Mutating a minibinder against a DUF6296 family protein

The target is a DUF6296 family protein from Streptomycetaceae.

Target sequence: MTISPGSAYALRLRDAVGTVRPAVVTASTRTGPAGHRVFADSDGALQVEIACTGEHRILRSARGLRIISAACLS

Starting minibinder: VETNSKTKKIIIEILKKFKDPIITIITTIIRTTTTTSEGDSEATTAIEAILNILMRILMIINKIIEALAAD

The two are predicted to dock like this:
């Protein structure tokens, strides 16, 4: 699998029951309400707006899901 | 001030190359945990700790690169 530089983030996620798991989200062509790029997983079930400064906001996710940390993979 | 721009470019390129093995390890861990079992709480805890450390290192490197690029 090939991930383009600057087009992906690794996330650490905490779900509603407290379990932490990793995820990778990749850039889409869309922008979010704040004007930053929207990143999504392969299913589109997790969508995150991530600013170039690294600030992030969940736009779509499973109920109770929180981002613990995010790191740019480029 | 002008000469710092060229030096910053070189440092940024070096830092980007230093990121490559870290990124590879992180993505391998994520791929492995997604496609294999996740019922072993002891193994999951150790993997989470390693990933936490690697992601922290990557975030620091990215922040340094960002600061150099911002002037």
């Amino acid at each position: 699998m090939t991930i383009s530089p600057g087009s992906a983030y690794a996330l650490r996620l905490r779900d509603a029951v407290g379990t932490v798991r990793p995820a990778v989200v990749t850039a889409s062509t869309r922008t979010g309400p704040a004007g930053h790029r929207v990143f999504a997983d392969s299913d589109g079930a997790l969508q995150v707006e991530i600013a170039c400064t690294g600030e992030h906001r969940i736009l779509r996710s499973a109920r109770g899901l929180r981002i613990i940390s995010a790191a740019c993979l480029s | 001030v002008e000469t710092n721009s060229k030096t910053k470019k070189i440092i940024i390129e070096i830092l980007k190359k230093f990121k490559d093995p870290i990124i590879t390890i992180i993505t391998t861990i994520i791929r492995t945990t997604t496609t294999t079992s996740e019922g072993d709480s002891e193994a999951t805890t150790a993997i989470e700790a390693i990933l936490n450390i690697l992601m922290r290192i990557l975030m620091i490197i990215n922040k340094i690169i960002e600061a150099l690029a911002a002037d």

Nothing here is measured in a lab: every structure and every effect comes from computational prediction.

What does Glu48→Lys/Leu51→Ile/Asn62→Val do in the binder's second helix?

Prediction: It is very harmful, and the starting design remains the running best. Originally, Glu48 forms a salt bridge with target Arg12 and touches Val20, Leu51 rests on target Pro22, and Asn62 hydrogen-bonds to the backbone of target Cys72. The variant has no reliable placement. Lysine could repel the arginine and valine's side chain cannot hydrogen-bond, but the effects are inseparable here.

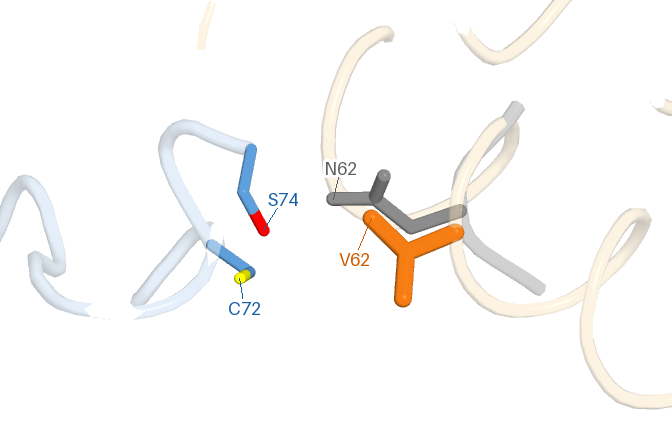
Asn62→Val overlaid on the earlier pose near target Cys72 and Ser74, with the old side chain gray, the new one orange and target residues blue. Here and below, any dashes link polar atoms that lie close in one sampled model; some don't hold up in repeat predictions, and the text doesn't count them.

How does Ile30→Arg/Glu48→Ser fare?

Prediction: This is expected to be a much weaker binder, so it is dropped. Ile30, in the first helix, covers target Pro22, Ala23 and Val24, a nonpolar stretch of strand that probably suits a long, charged arginine poorly. Serine also gives up the charge pairing with target Arg12. No convincing complex emerges.

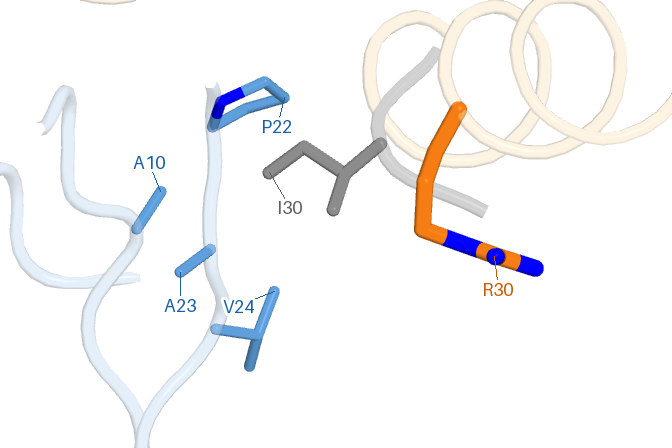
Ile30→Arg overlaid on the earlier pose, with target Ala10, Pro22, Ala23 and Val24.

What about Ile23→Val/Gly39→Lys/Asn52→Ala?

Prediction: The combination is helpful and becomes the running best. Val23, in the first helix, keeps isoleucine's contact with target Leu73, and Ala52, in the second, still meets target Arg12. Loop position 39 makes no lasting contact either way. Binder Leu58 now also reaches target Leu73, so the smaller side chains may let the helices settle closer.

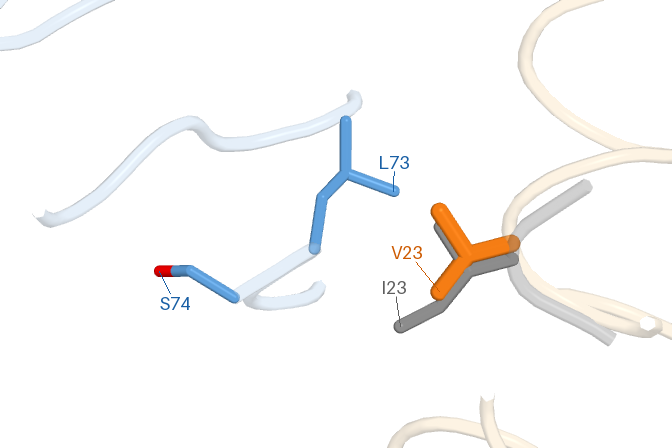
Ile23→Val beside target Leu73 and Ser74.

What happens with Val23→Ile/Ile30→Tyr?

Prediction: The pair is strongly harmful and is discarded, with no dependable binding pose. Ile23 already sat against target Leu73 in the starting design, so suspicion falls on tyrosine, whose ring may be too bulky for the surface around target Pro22 and Val24.

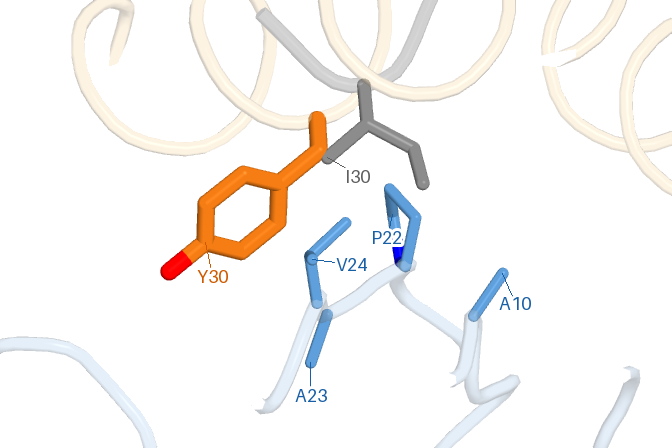
Ile30→Tyr with target Ala10, Pro22, Ala23 and Val24.

How does the design respond to Lys19→Glu/Leu58→Ser?

Prediction: A far weaker binder is expected, and the running best stands. Lys19, in the first helix, donates a hydrogen bond to the backbone of target Ser74, which glutamate cannot ordinarily do. Small, polar serine would also give up Leu58's hydrophobic cover of target Ala71 and Leu73. Either loss could explain why the model cannot place this variant with confidence.

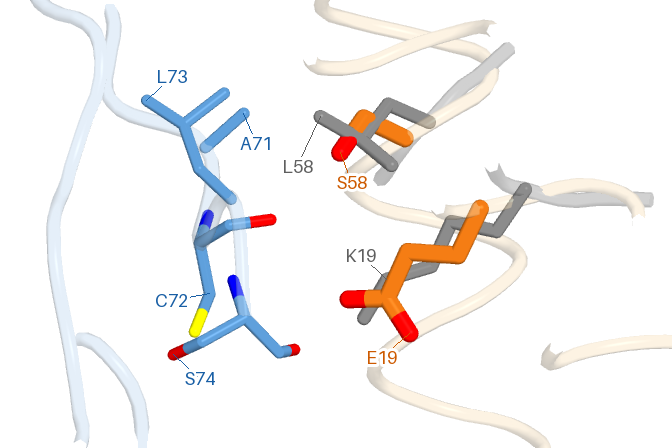
Lys19→Glu/Leu58→Ser overlaid on the earlier pose, with target Ala71, Cys72, Leu73 and Ser74.

What does Ala52→Leu do on its own?

Prediction: It is very harmful and is not kept. Alanine lies against target Arg12, while the leucine variant finds no credible pose. Since polar asparagine was accommodated here originally, the trouble may be greasy bulk crowding the arginine's charged group.

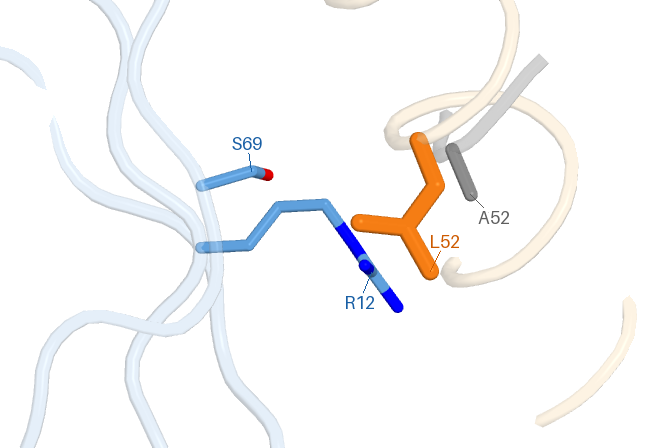
Ala52→Leu overlaid on the earlier pose near target Arg12 and Ser69.

And Lys19→Arg/Ala52→Met?

Prediction: This is expected to bind much more weakly and is set aside. Its position on the target is uncertain. Methionine, like leucine, puts a sizeable nonpolar group beside target Arg12, which may be enough to explain the result. Arginine could in principle keep the hydrogen bond to target Ser74, but this trial cannot judge it separately.

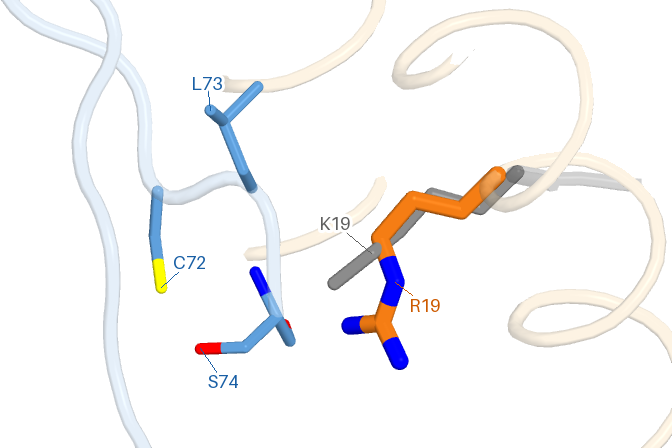
Lys19→Arg overlaid on the earlier pose, with target Cys72, Leu73 and Ser74.

What comes of Thr33→Leu/Met59→Arg?

Prediction: A stronger binder is expected, and both mutations are carried forward. Thr33, in the first helix, only grazes target Pro22, whereas leucine sits against its nonpolar ring. In the second helix, Met59 touches target Ala71, and arginine extends that contact to Ala70, plausibly using its hydrocarbon stem. Either mutation could contribute.

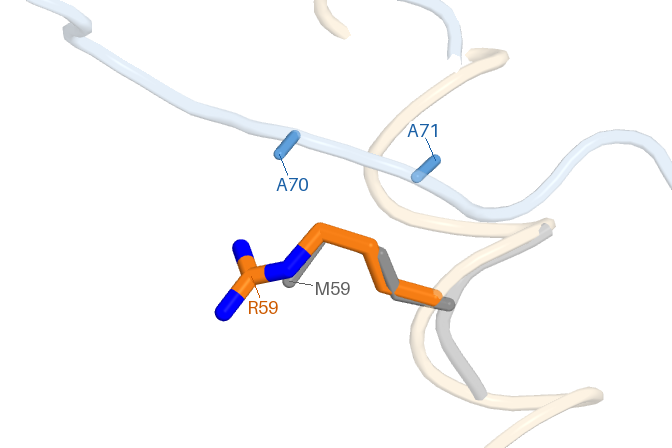
Met59→Arg beside target Ala70 and Ala71.

What is the effect of Ala43→Glu/Ile47→Leu in the second helix?

Prediction: It is helpful, giving a new running best. Neither position touches the target consistently, before or after, so contacts do not explain the gain. Leucine generally favors helices more than isoleucine does, which might steady the fold.

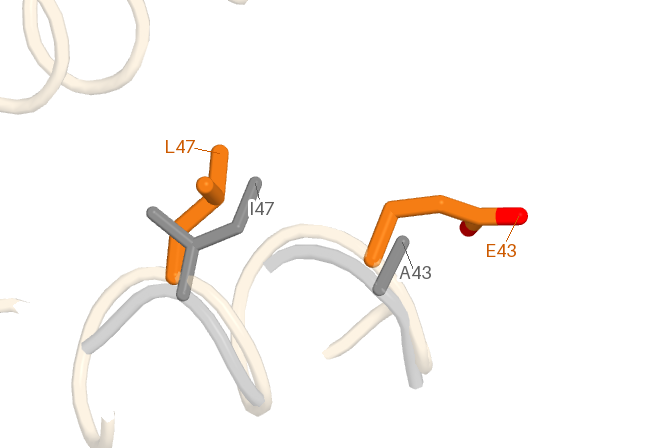
Ala43→Glu/Ile47→Leu, with no target residue close enough to draw.

Where does Arg59→Met/Asn62→Ala lead?

Prediction: The pair is harmful, so Arg59 and Asn62 stay. Methionine touches target Ala71 just as arginine does in the running best, but Ala62 loses the hydrogen bond to the backbone of target Cys72. Binder Glu48 also slips off target Val20, and binder Leu58 off target Leu73. The missing hydrogen bond is a plausible cause, although reverting position 59 may matter too.

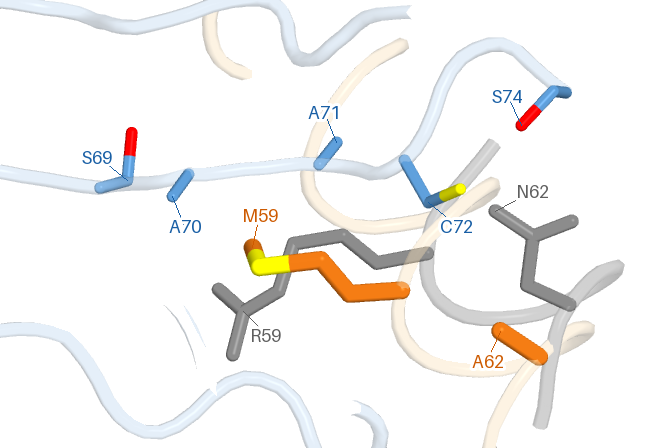
Arg59→Met/Asn62→Ala with target Ala70, Ala71 and Cys72.

How about Thr34→Leu/Leu58→Met?

Prediction: The change is harmless but brings no clear gain, and it is not adopted. Leu34 turns threonine's glancing contact with target Pro22 into real packing, and binder Ile26 picks up target Leu73. Meanwhile, Met58 keeps target Leu73 but loses Ala71, and binder Glu48 leaves target Val20. The gains and losses may simply cancel.

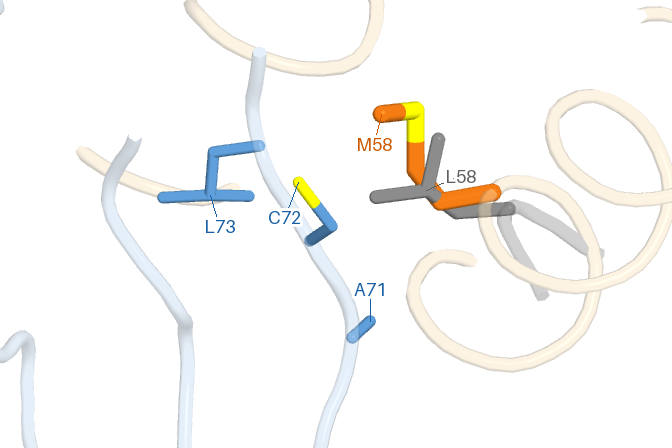
Leu58→Met with target Ala71, Cys72 and Leu73.

What does Glu48→Tyr/Leu58→His do?

Prediction: It is severely harmful, leaving the running best unchanged. No trustworthy pose forms. Tyrosine brings a large ring to where glutamate touches target Val20, and histidine brings a polar one to where leucine covers target Ala71 and Leu73. With serine also part of a large drop, position 58 may need to stay hydrophobic.

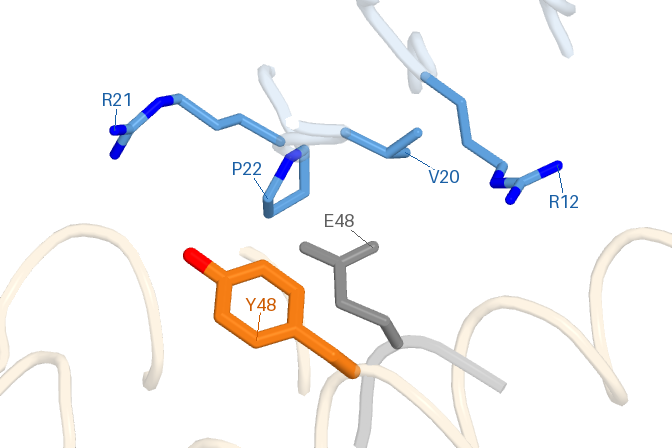
Glu48→Tyr near target Arg12, Val20, Arg21 and Pro22.

How does Leu58→Arg/Arg59→Asp/Asn62→Tyr turn out?

Prediction: The variant is expected to be a much weaker binder and is dropped, again without a settled pose. It puts a charge on the nonpolar patch of target Ala71 and Leu73, swaps the long side chain over Ala71 for a short acidic one, and removes the amide that bonds to target Cys72. Any of these could be responsible.

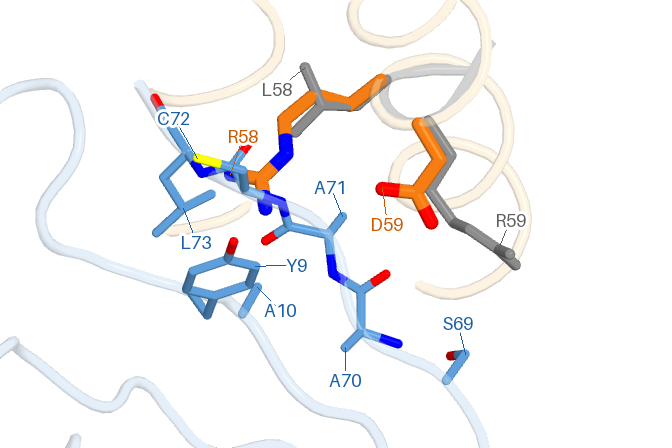
Leu58→Arg/Arg59→Asp overlaid on the earlier pose, with target Ala70, Ala71, Cys72 and Leu73.

What happens with Ile30→Met alone?

Prediction: It is harmful, so isoleucine stays. In the running best, Ile30 contacts target Pro22 and Val24. Methionine reaches these plus Ala10 and Ala23, but binder Leu51 loses its hold on target Pro22. Touching more of the target need not mean fitting it better, and the longer, flexible chain may disturb neighboring packing.

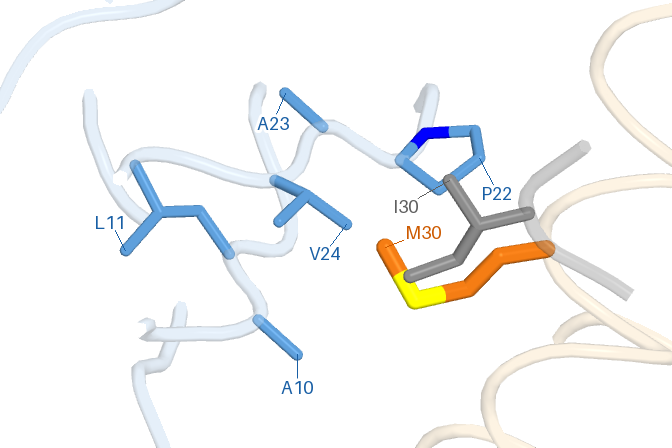
Ile30→Met with target Ala10, Leu11, Pro22, Ala23 and Val24.

What about Val1→Ser, at the binder's N-terminus?

Prediction: It is helpful and joins the running best. Neither residue has a stable contact with the target, and binder Glu48 actually loses its packing on target Val20, so the contacts offer no explanation.

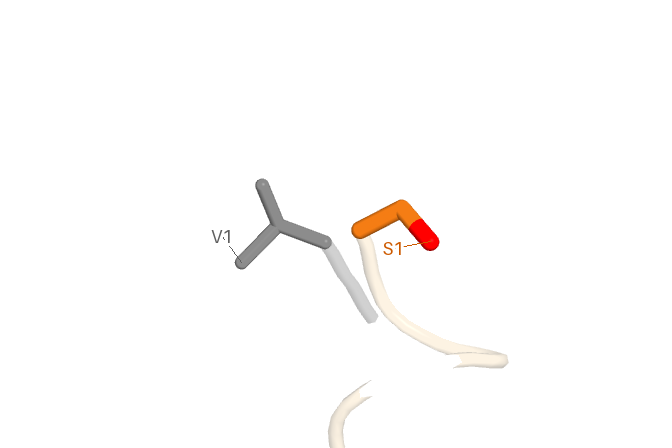
Val1→Ser, with no target residue near enough to show.

What does Glu48→Asn do by itself?

Prediction: It is harmless, with essentially no change, and Glu48 is retained. By now glutamate only brushes target Arg12, Val20, Arg21 and Pro22, and asparagine just skims Arg12 and Val20. The negative charge appears dispensable in this design, which cautions against blaming the earlier drops on the lost salt bridge alone.

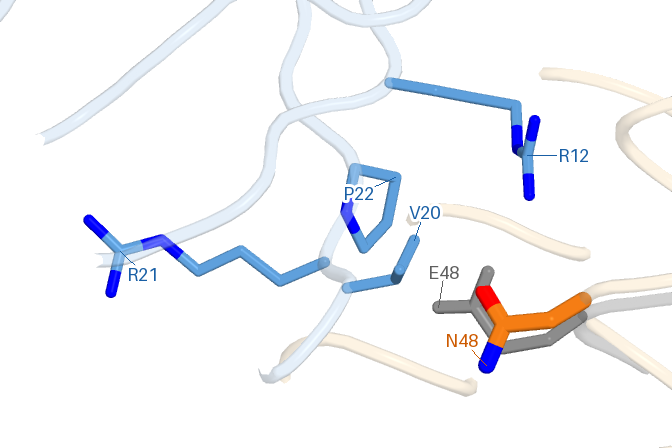
Glu48→Asn near target Arg12, Val20, Arg21 and Pro22.

The best design overall carries Val1→Ser/Ile23→Val/Thr33→Leu/Gly39→Lys/Ala43→Glu/Ile47→Leu/Asn52→Ala/Met59→Arg. It has a confidently modelled interface and is expected to be a much stronger binder than the starting design.

Final sequence: SETNSKTKKIIIEILKKFKDPIVTIITTIIRTLTTTSEKDSEETTALEAILAILMRILRIINKIIEALAAD

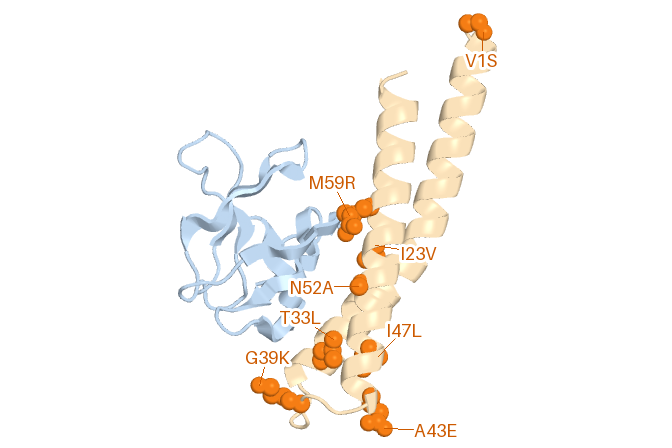
The final complex, with the target pale blue, the binder pale orange and side chains that differ from the start as orange spheres.

For this target, the predictions favor well-fitted aliphatic side chains over its strands and the adjoining loop. Binder Ile30, Leu33 and Leu51 gather around target Pro22, with Ile30 also covering Ala23 and Val24. Binder Met55, never varied here, spans target Ala10, Leu11, Arg12, Ala70 and Ala71. Binder Val23 and Leu58 hold target Leu73, while Leu58 and the long Arg59 meet target Ala71.

They also favor keeping hydrogen-bonding side chains at binder positions 19 and 62, where lysine and asparagine engage the backbone of target Ser74 and Cys72, and a small residue at position 52, facing target Arg12. Binder position 48 seems not to need its charge.

The clearest things to avoid in the binder are leucine at 52 and methionine at 30, each predicted to be harmful alone. Methionine at 52, arginine or tyrosine at 30, and polar or charged residues at 58 also look unfavorable, though they appear only alongside other mutations.